# Editing a nanobody against KDO transferase-3

The target was KDO transferase-3 from Pseudomonadaceae.

Target sequence: MSRDFAPLRNSQRGPVLLLASGPSAAELNLDAWQDVPIITMNGAIAKLSGSGIRPLFYVCSDLSFAEQQPELYECGLEQAQRLALWPTAIESLAESRQAKAHALRRAPSTRLEHYLGLERDQAERTLTLLSRRARDIGFSRDMDYGIFDVRTVAFIALQLAYHLGFTRIYLAGVDLNARAPRFYEGGADARSPCGLDEHLHNRILPGLKVMQDVMTAAGRQVFNLSRCSCIPAQLIPRADLAAVEAGWLGQRTRQAG

Starting nanobody, numbered sequentially rather than by an antibody scheme: DVQLVESGGGLVQAGGSLRLSCAASGFTISDYYMYWGRQAPGKGREWVSGIKKGEDATAYASSVKGRFTISRDNAKNTLYLQMNNLKPEDTALYYCAKLTNIDGVFTAYWGQGTQVTVSS

Predicted complex (target, then binder):
Amino acid sequence: MSRDFAPLRNSQRGPVLLLASGPSAAELNLDAWQDVPIITMNGAIAKLSGSGIRPLFYVCSDLSFAEQQPELYECGLEQAQRLALWPTAIESLAESRQAKAHALRRAPSTRLEHYLGLERDQAERTLTLLSRRARDIGFSRDMDYGIFDVRTVAFIALQLAYHLGFTRIYLAGVDLNARAPRFYEGGADARSPCGLDEHLHNRILPGLKVMQDVMTAAGRQVFNLSRCSCIPAQLIPRADLAAVEAGWLGQRTRQAG
Amino acid sequence: DVQLVESGGGLVQAGGSLRLSCAASGFTISDYYMYWGRQAPGKGREWVSGIKKGEDATAYASSVKGRFTISRDNAKNTLYLQMNNLKPEDTALYYCAKLTNIDGVFTAYWGQGTQVTVSS
């Protein structure tokens, strides 16, 4: 059946790549990342398809994705070492895949007792009085307590990376335009690279601010590898993709030529 | 002052060859991991080839392996990239870089670059 996340707490250290489907993901040299754990999500598994690289986790929080992109979903289910899925999605899996699946759950809604410190060890909440919706923005330290969802799967992956214990987190393909360019849905065309949708300002950026406060307090670093991201560099510092990849390649033991 | 000055770029037809040079000053290239990167118009910087400090162990991006050769001349404090069998997709600004590692975070100092344009 589905597994909880508790046994995996702090099972990892060092770097992780969070691979989403934005355009900046196309610039990765996968040879450089072979020894770095990868958490990928939804359709971003396409970058790894056929490469032989097995992501540590495949995260799919979009319940419609399996019906809309069944071949990509199948790739994620097969190629990843572990799965992070909603319980209903896990129930539809073959038994062998359920053995590697971990059940996502939502963090409890904000209550009055949270203003008095309830569950503070499990999650950091905004606790604003300005808006009911803003009160439910937070960042989870414990995947089994539940996740906060700010309308992007990358935020779920950040909470997972924290739970696992990674100390250097690299974002690729998190350009914040990914919600608009669902080419398989025939929706709106996201022509602006830094287009501001309502979720960016009202949920995503406030959530990332809480995330950064939690990461900084834990001595962990988050870097954005994208050149063209709507995430302010003051919120998530940029890192030079070419330099980071050169560093990984330089650390490996390599045979002469 | 650390300086990296690239040269040897130009216009060349597909199938042709170019040799790039990177003259370094203010540091000794053999003490650092040195690499060549490239940036095509509208794209990010891409790692192309590197050479390990103190050793002549080399590495190449899959897109250039077998066609490009990185080398250095420690006496001249100069890094080279021999590029053979050039393709239009190799068109880019090519730069050399000195890799640094500060508290586990890789960063680079890189030069102004030299333009390589591969036609038809």

All structures and binding outcomes here came from computation, not from experiment.

## 1. K52N/L99I

In the binder, Lys52 of CDR2 only grazed target Gly250, while Leu99 of CDR3 rested against the target's helical Ala243 and Ala246. With both replaced, predicted affinity fell sharply, and the starting design remained the parent sequence.

The variant could not be placed reliably on the target. Isoleucine branches nearer the backbone than leucine and may have fitted the helix poorly, but the shorter asparagine could also have been responsible.

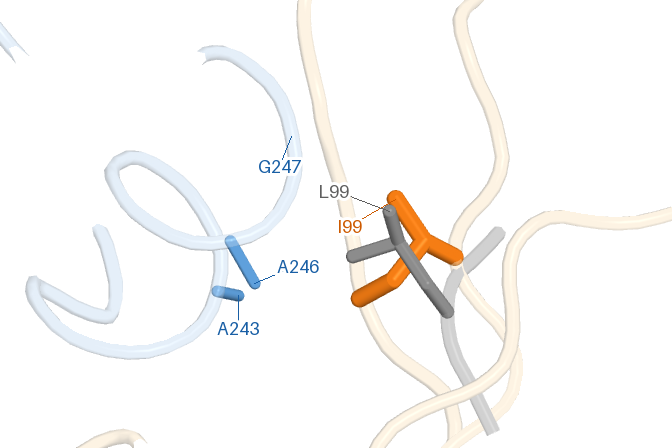
L99I is shown beside target Ala243, Ala246 and Gly247, with the old side chain gray, the new one orange and target residues blue. These views use one predicted model apiece and draw its polar contacts as dashes; the discussion ignores those that don't recur across predictions.

## 2. T58L/V105L

Binder Thr58 in CDR2 had no consistent partner, and Val105 in CDR3 lay against Phe223 on a target strand. This variant came out ahead in the prediction and became the parent sequence.

Leu105 kept the Phe223 contact and also reached target Ala239 in a loop, while Leu58 brushed target Gln255. The longer side chain at 105 plausibly covered more hydrophobic surface, although neither edit was tested alone.

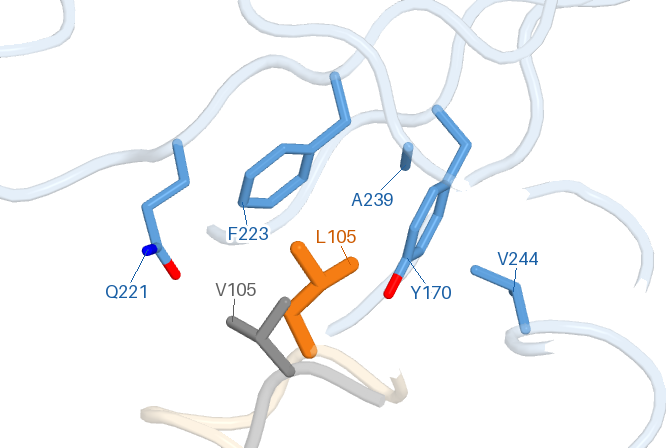
V105L is shown with target Tyr170, Gln221, Phe223, Ala239 and Val244.

## 3. K52N/F106R

Binder Lys52 now hydrogen-bonded to the backbone of target Gly250, and Phe106 in CDR3 lay along the target's helical Val244, Gly247, Trp248 and Gln251. Predicted binding was much weaker, and both edits were dropped.

No dependable bound structure emerged. Charged arginine probably suited this largely nonpolar patch badly, though the edit at 52 may have contributed.

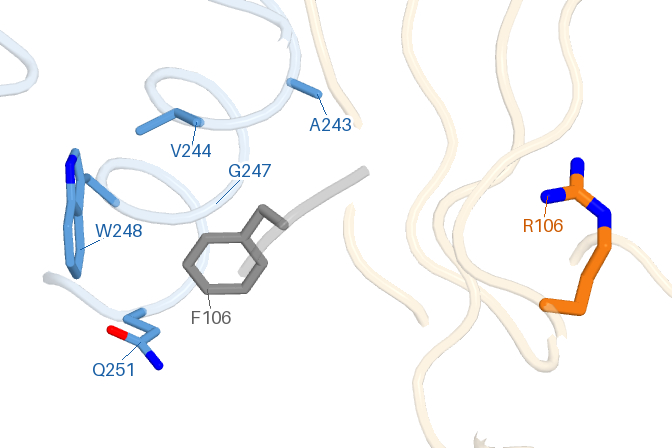
F106R is laid onto the earlier design's pose, beside target Ala243, Val244, Gly247, Trp248 and Gln251.

## 4. T100I

Thr100 in the binder's CDR3 made no lasting contact with the target. Predicted affinity rose with isoleucine, and the edit joined the parent sequence.

Ile100 found no partner either, but binder Leu99 gained contact with target Gly247, while binder Phe106 lost target Val244. The benefit may therefore have been indirect, through a shift in how the loop sat.

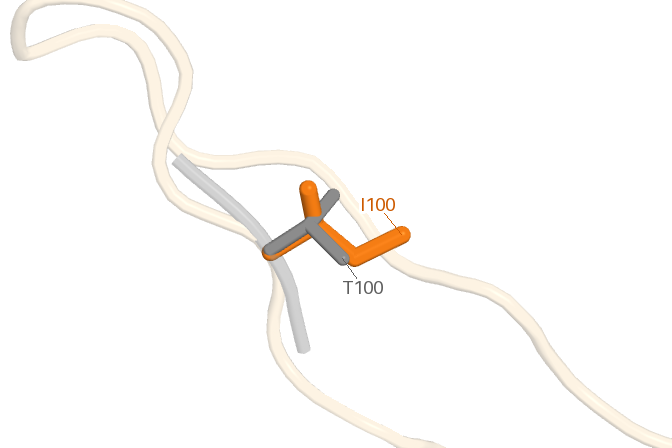
T100I is shown with no target residue close enough to draw.

## 5. K52Q

Besides bonding to the backbone of target Gly250, binder Lys52 now leaned against that residue and target Arg254. The glutamine variant came out behind in the prediction and was not kept.

Gln52 preserved the hydrogen bond but lost both packing contacts. This suggested that lysine's long hydrocarbon stem mattered as well as its polar tip.

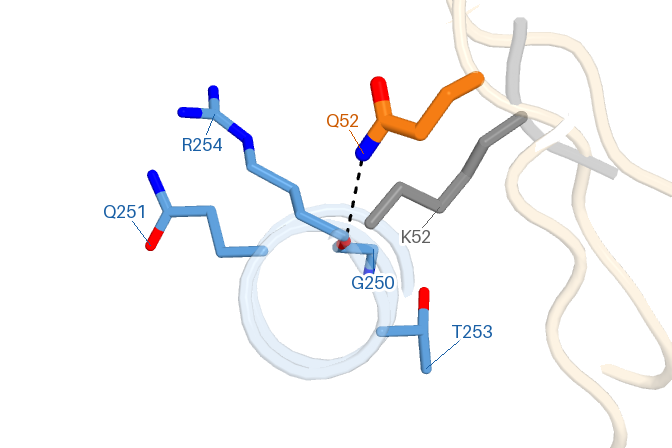
K52Q is shown near target Gly250, Gln251, Thr253 and Arg254.

## 6. K52Y

The same binder lysine, which touched target Gly250 and Arg254, was changed to tyrosine. The edit was predicted to be severely damaging, so lysine stayed.

Tyr52 lay against Arg254 and hydrogen-bonded to it, but no longer engaged Gly250. A rigid ring apparently could not substitute for a flexible chain that reached both residues.

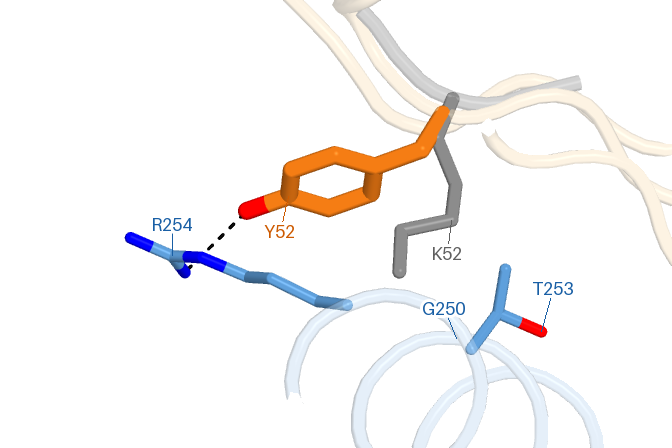
K52Y is shown near target Gly250, Thr253 and Arg254.

## 7. S30N

Ser30 in the binder's CDR1 had no stable contact with the target. Asparagine left predicted binding about the same, and the parent sequence was retained.

Asn30 did not engage the target either, so exchanging these small polar residues probably altered little at the interface.

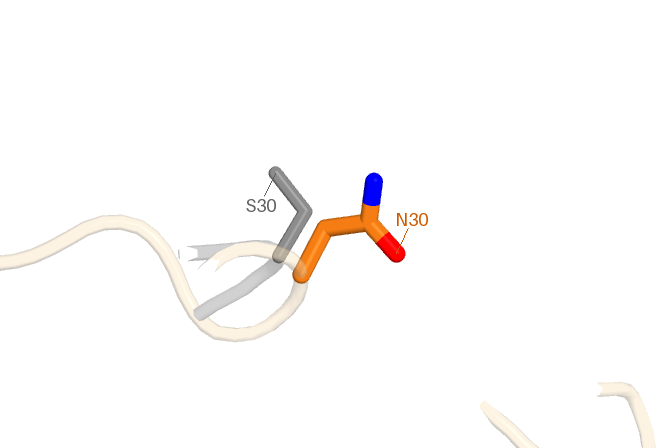
S30N is shown with no target residue near enough to include.

## 8. F106L

The ring of binder Phe106 sat against target Gly247 and Trp248. With leucine in its place, predicted affinity fell steeply, and the edit was discarded.

The variant's position on the target was uncertain. Glycine leaves an open patch on a helix that a flat ring can cover, and leucine, though hydrophobic, probably lacked the shape for it.

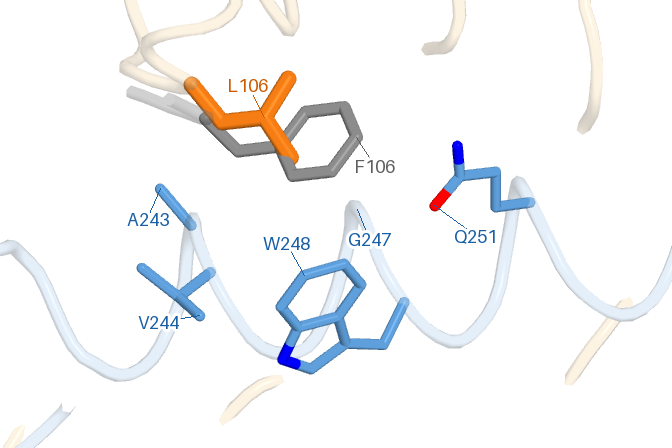
F106L is laid onto the earlier design's pose, beside target Ala243, Val244, Gly247, Trp248 and Gln251.

## 9. F106V

Valine next replaced binder Phe106 over target Gly247 and Trp248. This variant came out far behind in the prediction, and phenylalanine remained.

Again there was no trustworthy bound arrangement. Valine offered even less surface than leucine, and the two results together suggested a need for a broad aromatic side chain.

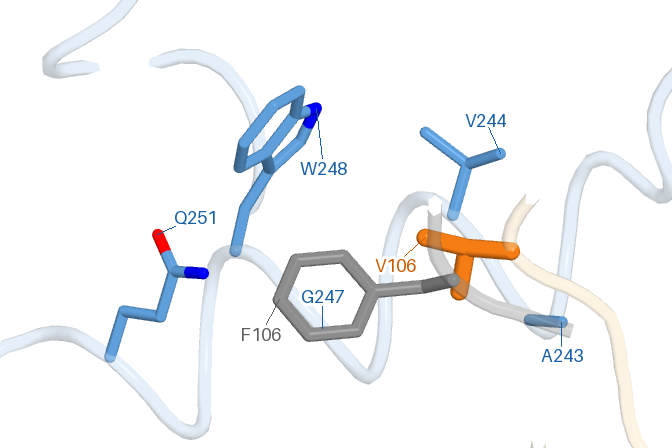
F106V is shown with target Ala243, Val244, Gly247, Trp248 and Gln251.

## 10. L99I/T107E

In the binder's CDR3, Leu99 covered target Ala243, Ala246 and Gly247, while Thr107 just reached Ala243. The pair of edits was predicted to be highly damaging and was not carried forward.

New contacts could not be assigned with confidence. Glutamate may have put a charge beside nonpolar surface, or isoleucine may have disturbed the fit. Both variants containing L99I fared badly, but neither isolated it.

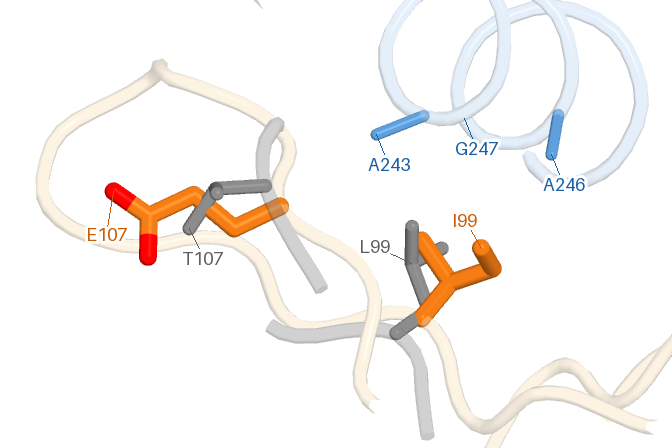
L99I/T107E is shown beside target Ala243, Ala246 and Gly247.

## 11. T107I

Binder Thr107, in glancing contact with target Ala243, was now edited alone. Predicted binding was far weaker, leaving the parent sequence unchanged.

The variant had no reliable placement, and so light an original contact did not explain so large a loss. One possibility was that this position had little room for anything bigger than threonine.

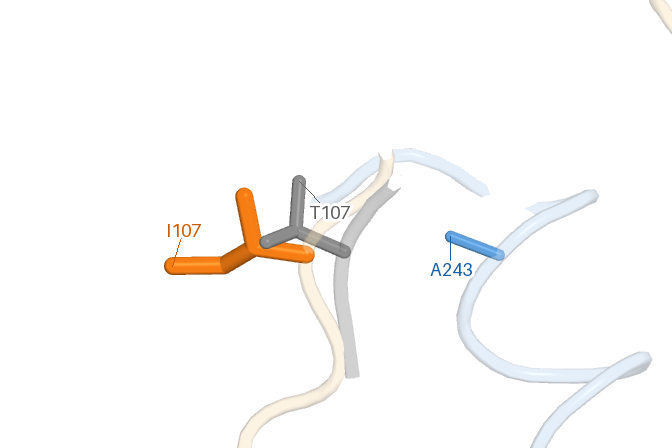
T107I is shown next to target Ala243.

## 12. Y33F

Tyr33 in the binder's CDR1 had touched target Gly250 at the start but had no steady partner in the parent sequence. Removing its hydroxyl was predicted to be tolerated, with no clear gain, and tyrosine was kept.

Phe33 rested against Gly250. The hydroxyl thus appeared dispensable in this background.

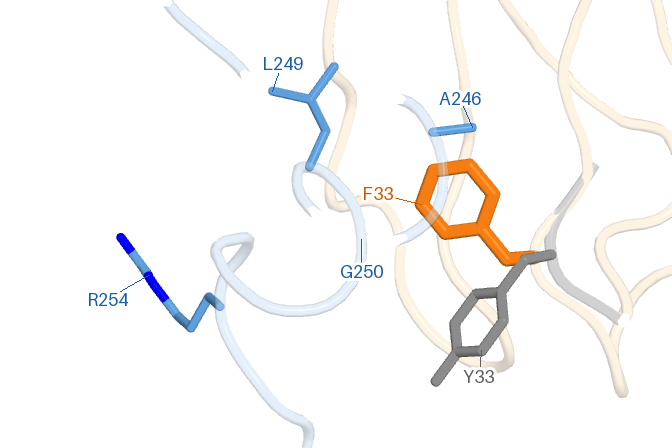
Y33F is shown with target Ala246, Leu249, Gly250 and Arg254.

## 13. Y35I

Binder Tyr35 in CDR1 pressed against target Ala246. Isoleucine was predicted to be strongly advantageous, and this variant became the parent sequence.

Ile35 still touched Ala246, and the contact changes lay elsewhere. Binder Tyr33 gained a hydrogen bond to the Ala246 backbone, framework Trp110 gained one to target Asp240, and binder Leu105 renewed its contact with target Ala239. Meanwhile, binder Arg45 lost its salt bridge to Asp240, and binder Leu99 lost target Gly247. Removing the bulky ring probably let the nanobody settle more favorably against the helix.

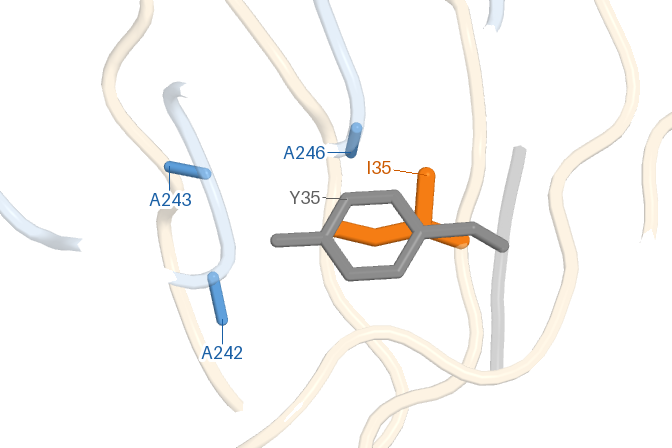
Y35I is shown beside target Ala242, Ala243 and Ala246.

## 14. T107V

Binder Thr107 still only skimmed target Ala243. With valine, predicted affinity was essentially unchanged, and the edit was not adopted.

Val107 touched Ala243 just as lightly, while binder Leu105 lost target Ala239. Valine is close to threonine in size, which fitted the idea of limited room, although isoleucine had been tried in a different parent sequence.

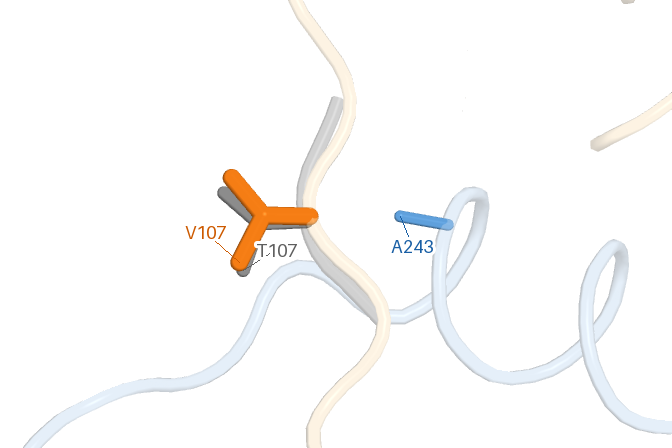
T107V is shown next to target Ala243.

## The final design and what the predictions favored

The best design came from variant 13 and carried Y35I/T58L/T100I/V105L. Its predicted binding was much stronger than the starting nanobody's, and its interface was modelled with confidence.

Final sequence: DVQLVESGGGLVQAGGSLRLSCAASGFTISDYYMIWGRQAPGKGREWVSGIKKGEDALAYASSVKGRFTISRDNAKNTLYLQMNNLKPEDTALYYCAKLINIDGLFTAYWGQGTQVTVSS

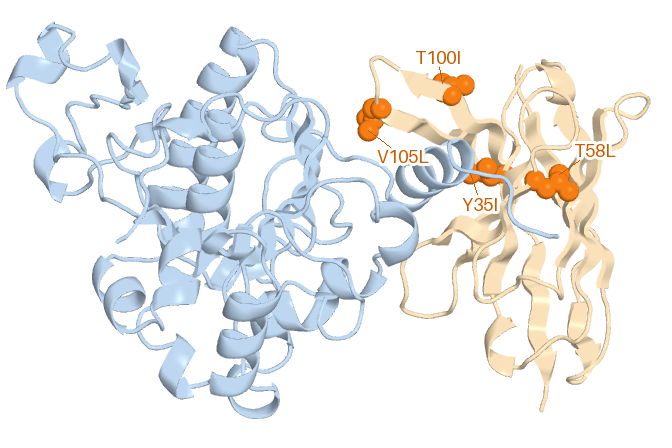
The whole final complex is shown with the target pale blue, the binder pale orange and the side chains changed by Y35I/T58L/T100I/V105L as orange spheres.

The predictions favored a binder that covered the target helix from Ala242 to Gln251 with closely fitting nonpolar side chains. On the binder, this meant aromatic Phe106 over Gly247 and Trp248, Leu99 over Ala243 and Ala246, and compact isoleucine rather than tyrosine at 35. Long, flexible Lys52 was preferred for both bonding to and lying against target Gly250.

Around this core, leucines at binder positions 58 and 105 were favored as a pair. Leu105 lay on target Tyr170, Phe223 and Ala239, and Leu58 made a backbone hydrogen bond with target Gln255. Binder Ile100 seemed to help indirectly, and either tyrosine or phenylalanine served at 33 before Tyr33 gained its hydrogen bond. Framework Gly44, Trp47 and Trp110 also made contacts but were never varied.

The predictions argued against aliphatic replacements at binder position 106, glutamine or tyrosine at 52, and isoleucine at 107, where small side chains fared best. K52N, L99I, F106R and T107E also looked best avoided, although each was tested only alongside another edit.